The target was the YjbR protein from Actinopolymorpha, with the sequence: MNSDQVRELAASFPGAEEYDHGGRPSFRVHGRPRFASGLDENGISLMPGEDAIREAVAEWPEICTEDWHGRRLVSVRVAYPRLPDAVVVELVTEAWAHRAPARLVRAYKARPAHEA

The starting design was a 64-residue minibinder: SFFSELVRLLAEVVAAELLRARDEARAAGGGNSEEAFRLYRRERERIYQRYERDVRRYLRRLRA

The predicted pose of the binder on its target:
């Protein structure tokens, strides 16, 4: 995927909104803490929760980098041009689901798979 | 617009399935995070294989 495709993907989730953070696109749901930030041509920072961060780095150690604020594992920096498109979709989806209101996540999970 | 449609279709087809697969794997793993991730990866692979077949079928229809 390229940066325009990743930007469109992040904005496609229920309640997702883009805003500017430090001159780069970032994404949040209904004013809640951002689920994605620092989108540029080389990468994006994602906040999918600690377990998903550790799993991504373990699976893709040369492409995904942990980001710590003090002793708190906060985000994963993902070099998305080097990943299969389906993996990028997975990581952005988990980031949105981690930070979105539970009611939106439950409704999203209830969608029929065969209607795609 | 074709690439935009493909990205949107990918998100619509697999994202909800991946989230459901994650929930089911956590339940089946019974609090064991390594077992839950192993189960999730297996189901994730099946989801990706199904999606890949559907995309290939769609691309063949465009050329027909």
């Amino acid at each position: 995927m390229n940066s325009d495709q990743v930007r469109e993907l992040a904005a496609s989730f229920p309640g997702a909104e883009e805003y500017d953070h430090g001159g780069r696109p970032s994404f949040r749901v209904h004013g809640r803490p951002r689920f994605a930030s620092g989108l540029d041509e080389n990468g994006i920072s994602l906040m999918p929760g600690e377990d998903a961060i550790r799993e991504a780095v373990a699976e893709w150690p040369e492409i995904c980098t942990e980001d710590w604020h003090g002793r708190r594992l906060v985000s994963v920096r993902v070099a998305y041009p080097r990943l299969p498109d389906a993996v990028v979709v997975e990581l952005v989806t988990e980031a949105w689901a981690h930070r979105a209101p539970a009611r939106l996540v439950r409704a999203y999970k209830a969608r029929p798979a065969h209607e795609a | 617009s074709f690439f935009s449609e493909l990205v949107r279709l990918l998100a619509e087809v697999v994202a909800a399935e991946l989230l459901r697969a994650r929930d089911e794997a956590r339940a089946a793993g019974g609090g064991n995070s390594e077992e839950a991730f192993r189960l999730y990866r297996r189901e994730r692979e099946r989801i990706y294989q199904r999606y890949e077949r559907d995309v290939r079928r769609y691309l063949r229809r465009l050329r027909a």

The site was largely helical. It combined the target's T93, A97, Y108 and K109 with an acidic patch formed by E55, E59, E90 and E94, and the binder met it with two helices. Everything reported here about binding, structures and outcomes alike, came from computational prediction rather than measurement. Each trial made substitutions in the working design, meaning the best binder found up to that point.

The first trial, L19A+R22M, altered helix 1, where L19 lay against target T93, A97, Y108 and K109, and R22 formed salt bridges with target E55, E90 and E94. Predicted affinity fell sharply, and the starting design was kept. The variant could not be placed reliably on the target. Lost nonpolar bulk, lost charge pairing or both may have been responsible.

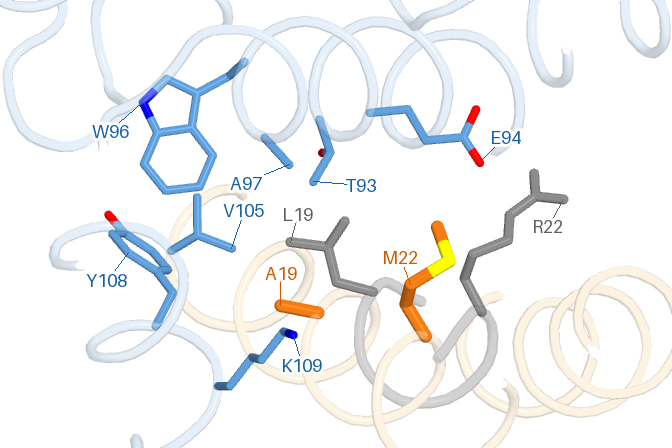
L19A+R22M, with old side chains in gray, new ones in orange and target residues, including T93, E94 and Y108, in blue. Dashes in these pictures mark polar contacts in a single prediction; the discussion ignores those that don't recur across predictions.

Trial 2 made L19F alone, enlarging the side chain that met target T93, A97, Y108 and K109. This was predicted to be strongly deleterious. Again no dependable binding mode emerged, suggesting that hydrophobicity was not enough and that the space suited the shape of leucine better than an aromatic ring.

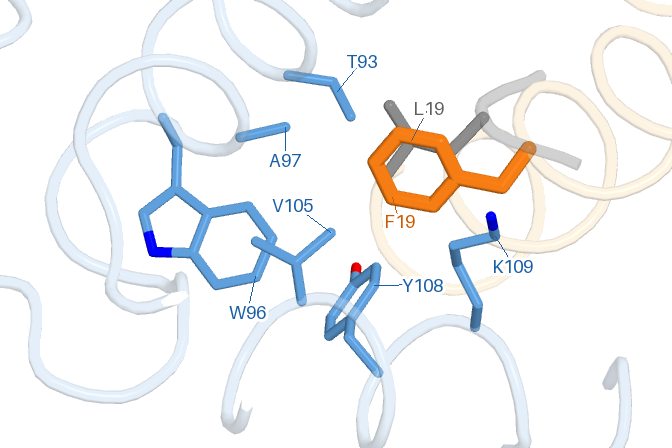
L19F among target T93, A97, Y108 and K109.

In trial 3, F37Y+Y48N changed helix 2, where F37 touched target E55, and Y48 rested on target A86 and hydrogen-bonded to its backbone. The pair was predicted to diminish binding. Y37 added a hydrogen bond to target E59, while N48 still touched A86 but lacked the backbone bond. The shorter reach of asparagine may have outweighed any gain.

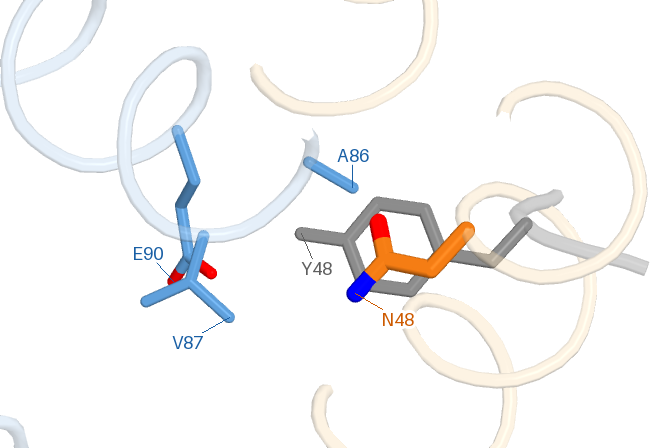
Y48N beside target A86, V87 and E90.

Trial 4 introduced A16R at an alanine that contacted only target Y108. Predicted affinity rose, and the variant became the working design. R16 extended along target Y108, K109 and R111, and binder E12 also came against Y108. The broader packing probably outweighed the cost of bringing a positive charge near R111.

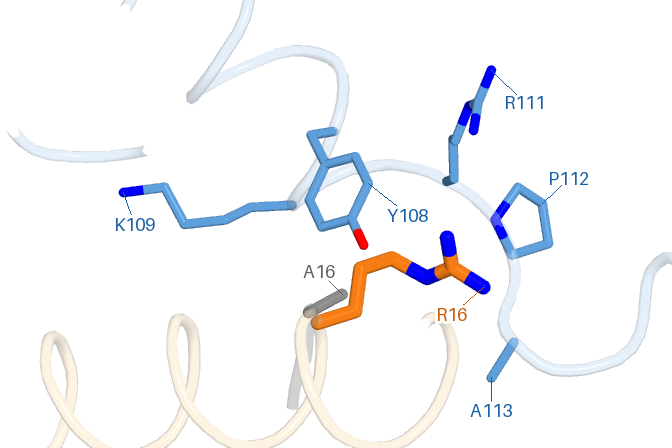
A16R with target Y108, K109 and R111.

Y40Q+Y48F followed in trial 5. In the working design both tyrosines hydrogen-bonded to target E90, and Y48 also lay against target A86 and V87. The combination was predicted to be deleterious. Q40 bonded to target E90 and E94, but F48, lacking a hydroxyl, merely rested on target D85 and A86, and binder R22 lost its bridge to target E55. These polar losses offered a plausible explanation.

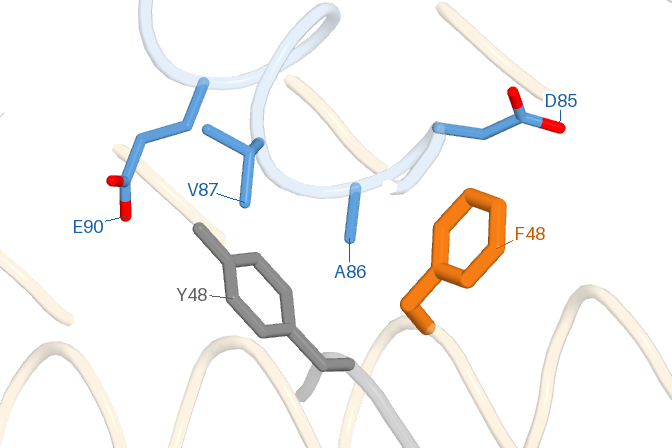
Y48F near target D85, A86, V87 and E90.

Trial 6, R22N+R41K, replaced arginines that formed salt bridges, R22 with target E55 and E94, and R41 with target E59. Predicted affinity fell. N22 made no lasting contact and K41 only grazed E59, consistent with the acidic patch favoring long, positive side chains, although the two effects could not be separated.

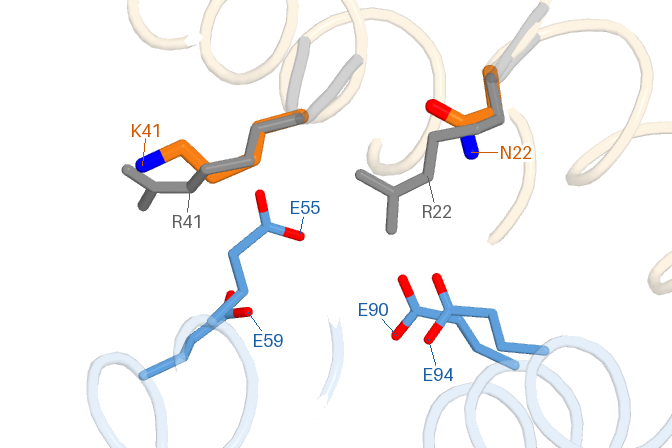
R22N+R41K with target E55, E59, E90 and E94.

In trial 7, A15G+L18F changed an alanine seated against target F13, T93 and Y108 and a leucine touching target E90. The result was predicted to be neutral, so the working design stood. G15 made only faint contact, whereas F18 reached target V89 as well as E90. A loss at one position may have offset a gain at the other.

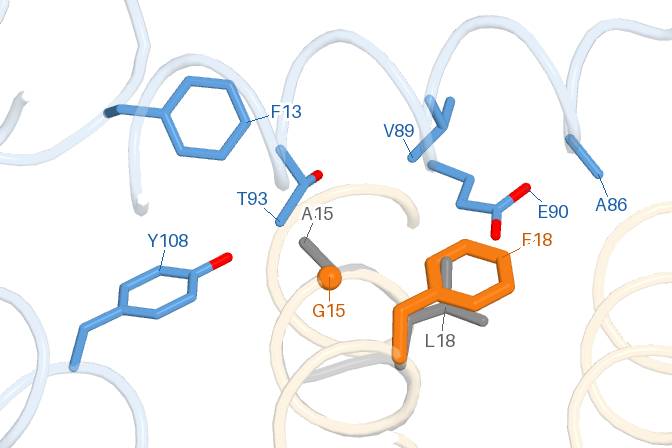
A15G+L18F with target F13, V89, E90, T93 and Y108.

Trial 8 tested E12M+L18F. Binder E12 had contacted target Y108 and paired with target R111, while L18 touched target E90. These substitutions were predicted to boost binding, and both were carried forward. M12 lay against target S12, F13 and Y108, with a backbone hydrogen bond to Y108, and F18 again reached target V89. Methionine plausibly suited these aromatic neighbors better than glutamate had, but its contribution was never isolated.

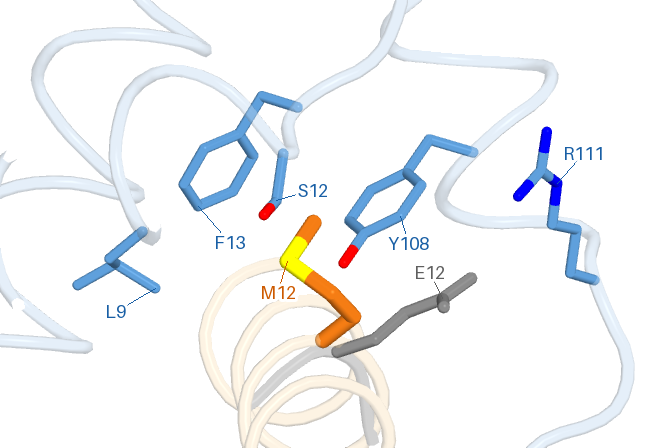
E12M beside target S12, F13, Y108 and R111.

In trial 9, F18L+R22K restored leucine where phenylalanine had covered target V89 and E90, and exchanged the arginine bridging target E55 and E94. Predicted affinity fell. K22 preserved both salt bridges, but neither L18 nor binder A11 now reached V89. Reduced packing there was a likely cause, though lysine may also have been an imperfect replacement for arginine.

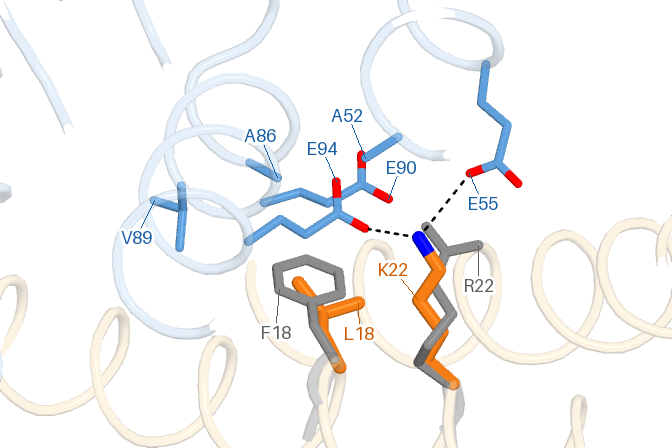
F18L+R22K with target E55, V89, E90 and E94.

Trial 10, F18H+D23W, altered the same phenylalanine over target V89 and E90, along with an aspartate that formed a salt bridge with target K109. Binding was predicted to diminish greatly. The binder shifted on the target, H18 scarcely met E90, and W23 leaned on K109 and hydrogen-bonded to target E94. A more polar ring at position 18, or added bulk and lost charge at 23, could have unsettled helix 1.

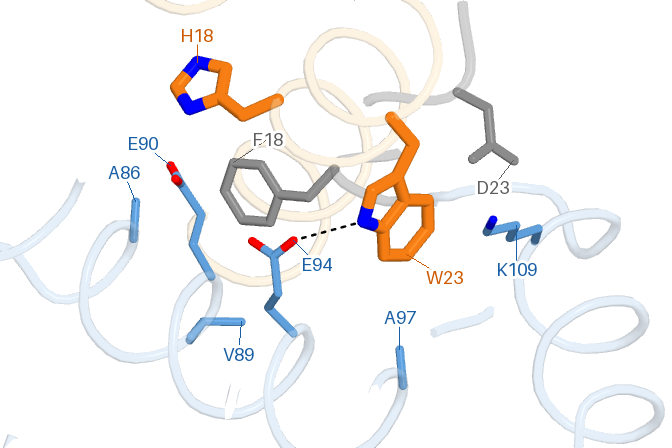
F18H+D23W with target V89, E90, E94 and K109.

Trial 11 made F37Q+Y48R. F37 had rested on target E55 and E59, and Y48 on target A86, V87 and E90, with a hydrogen bond to the last. The pair was predicted to be beneficial and entered the working design. Q37 only brushed E55, but R48 formed salt bridges with E59 and E90 while staying against A86 and V87. Binder N32 gained a hydrogen bond to target D51, although F18 lost contact with target V89. Arginine seemed to match both the acidic and nonpolar surfaces here, but F37Q may have shared in the gain.

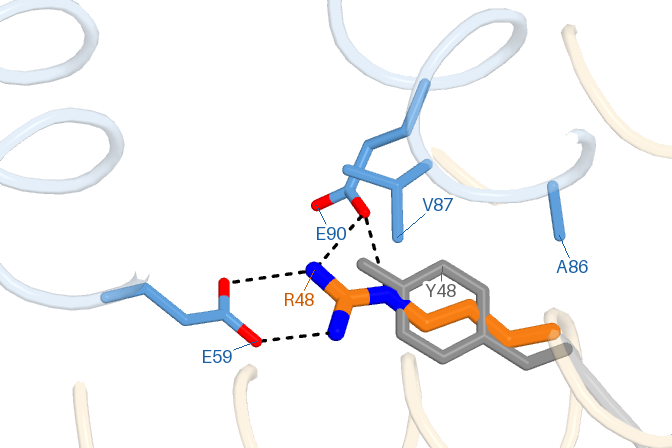
Y48R among target E59, A86, V87 and E90.

In trial 12, R8Q+D54L replaced an arginine that formed a salt bridge with target E8 and a hydrogen bond with target S12, plus an aspartate with no persistent target contact. Predicted affinity fell. Q8 hardly reached either partner, L54 stayed clear of the target, and binder R20 no longer packed against target K109. Weaker contact at position 8 was a likely cause, although an indirect effect of D54L remained possible.

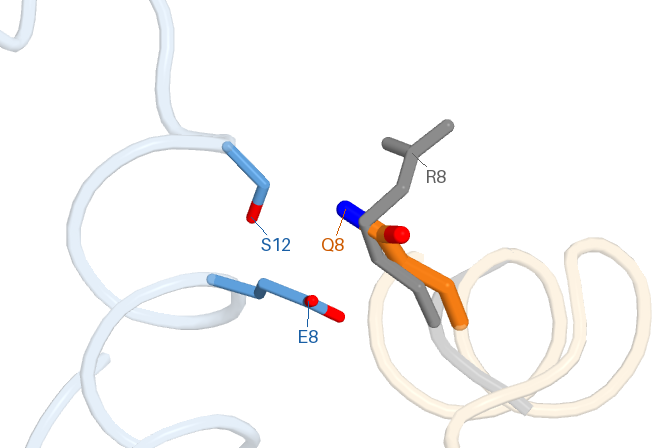
R8Q opposite target E8 and S12.

Trial 13 made R8L alone, again removing the arginine that engaged target E8 and S12. Predicted affinity was essentially unchanged, and R8 was retained. L8 settled against target E8 and L9, suggesting that nonpolar packing could stand in for the polar interactions at this position.

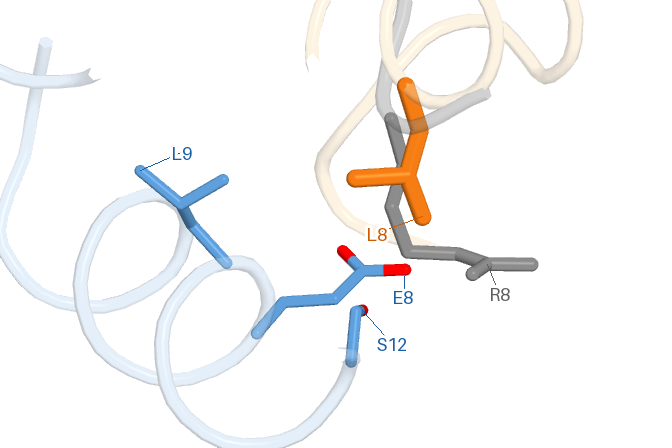
R8L with target E8, L9 and S12.

S33R, in trial 14, changed a loop serine that had no stable contact with the target. It was predicted to be neutral and was not adopted. R33 formed a salt bridge with target D51, but binder N32 lost its hydrogen bond to that residue, so one interaction apparently just replaced another.

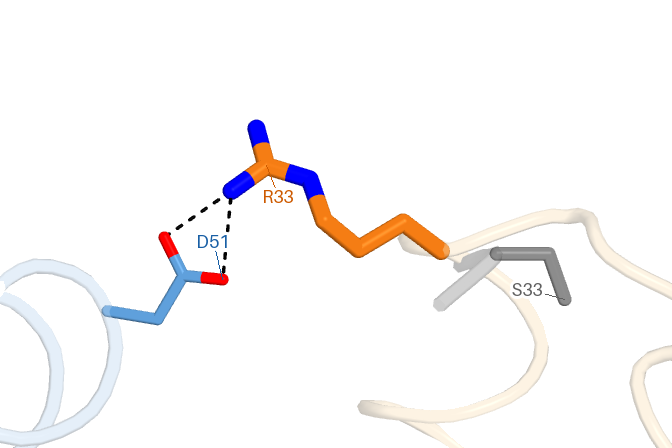
S33R near target D51.

Trial 15 combined L19T+Y51L. L19 sat against target T93, A97, Y108 and K109, and Y51 covered target D85, A86 and V89. Predicted affinity fell steeply. The binder moved, leaving T19 in contact with K109 alone and L51 off the target, while binder M12 parted from target S12 and F13. Losing packing on both helices at once probably allowed the shift.

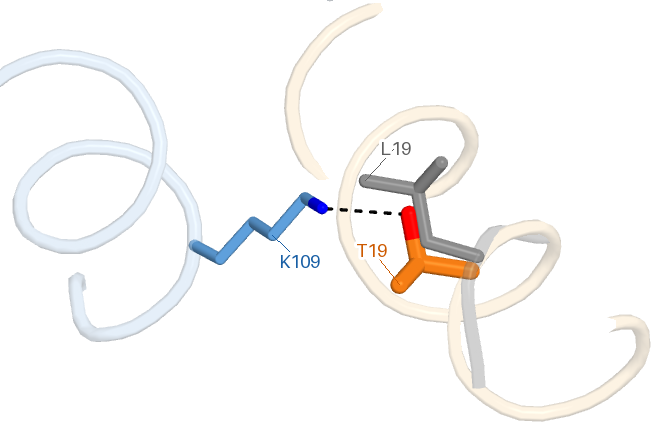
L19T beside target K109, with the old binder laid onto the new pose.

In trial 16, A15M+L19V enlarged the alanine facing target F13, T93 and Y108 and shortened the leucine facing target T93, A97, Y108 and K109. This was predicted to be highly deleterious. No reliable complex was obtained, so contacts could not explain the result. Crowding at position 15 and insufficient reach at 19 were both plausible.

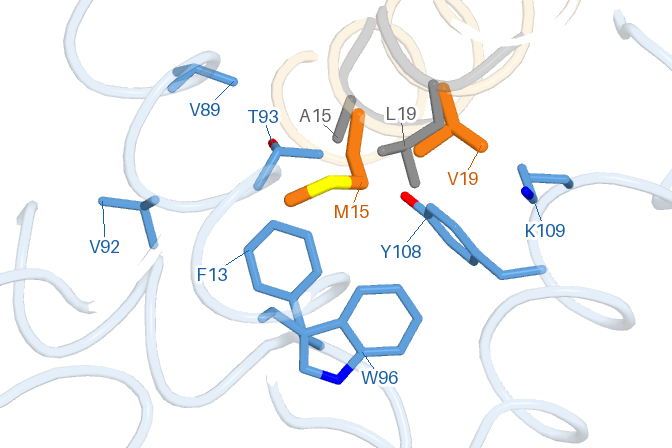
A15M+L19V laid onto the earlier design's pose, with target F13, T93, W96 and Y108.

Trial 17, R8L+R61A, replaced the arginine engaging target E8 and S12 and a helix 2 arginine that lay outside the interface. Predicted affinity held level, and the working design was kept. L8 again met target E8 and L9, and A61 found no partner, suggesting that the side chain at position 61 mattered little.

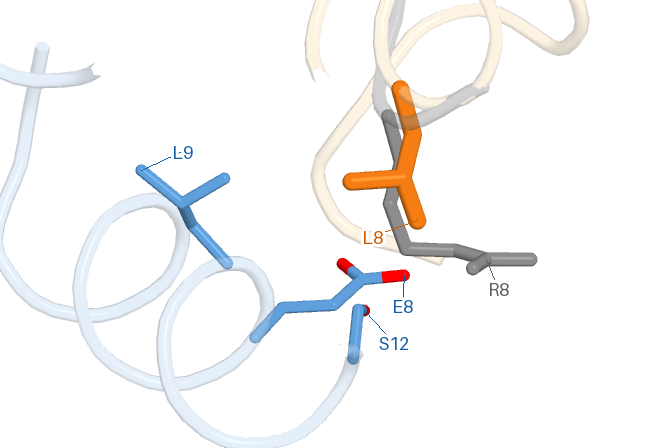
R8L alongside target E8, L9 and S12.

Trial 18 tested R20K+Y51H. R20 lay along target K109 and hydrogen-bonded to its backbone, while Y51 covered target D85, A86 and V89. The pair was predicted to diminish binding. K20 only skimmed K109, and H51 kept just A86. Although chemically similar to the originals, both side chains were smaller and probably lacked the necessary reach.

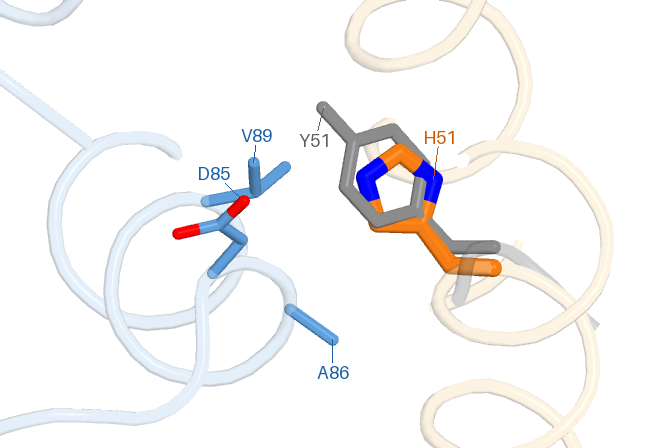
Y51H with target D85, A86 and V89.

The best design overall was that of trial 11, which carried E12M+A16R+L18F+F37Q+Y48R. Its predicted affinity was far above that of the starting design, and its interface was modelled with confidence. Its sequence was: SFFSELVRLLAMVVAREFLRARDEARAAGGGNSEEAQRLYRRERERIRQRYERDVRRYLRRLRA

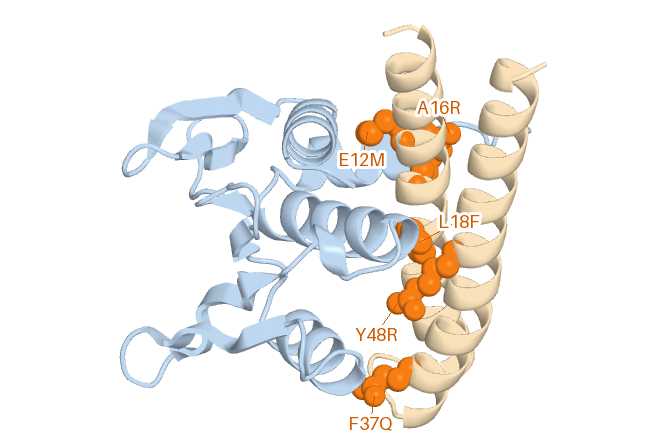
The final complex, with the target in pale blue, the binder in pale orange and side chains that differ from the start as orange spheres.

Taken together, the predictions favored a binder whose first helix fitted closely against target F13, T93, A97, Y108 and K109. That meant leucine at binder position 19, a small alanine at 15, and long side chains, methionine at 12 and arginine at 16, flanking target Y108. Phenylalanine was preferred at 18, and binder R20 and D23 held target K109. The acidic patch was best met by arginines at binder positions 22, 44 and 48 and a hydrogen-bond donor at 40, with tyrosine at 51 covering target D85, A86 and V89. Position 8 accepted either arginine or leucine. Many of these preferences were inferred from paired substitutions, and that at 44 from contacts alone.

The predictions argued most strongly against replacing binder L19, since every variant that did so fared far worse. They also disfavored designs that gave up R22, shrank Y51, or combined a polar ring at 18 with a bulky residue at 23. An added salt bridge brought no predicted benefit when it merely displaced an existing bond to the same target residue.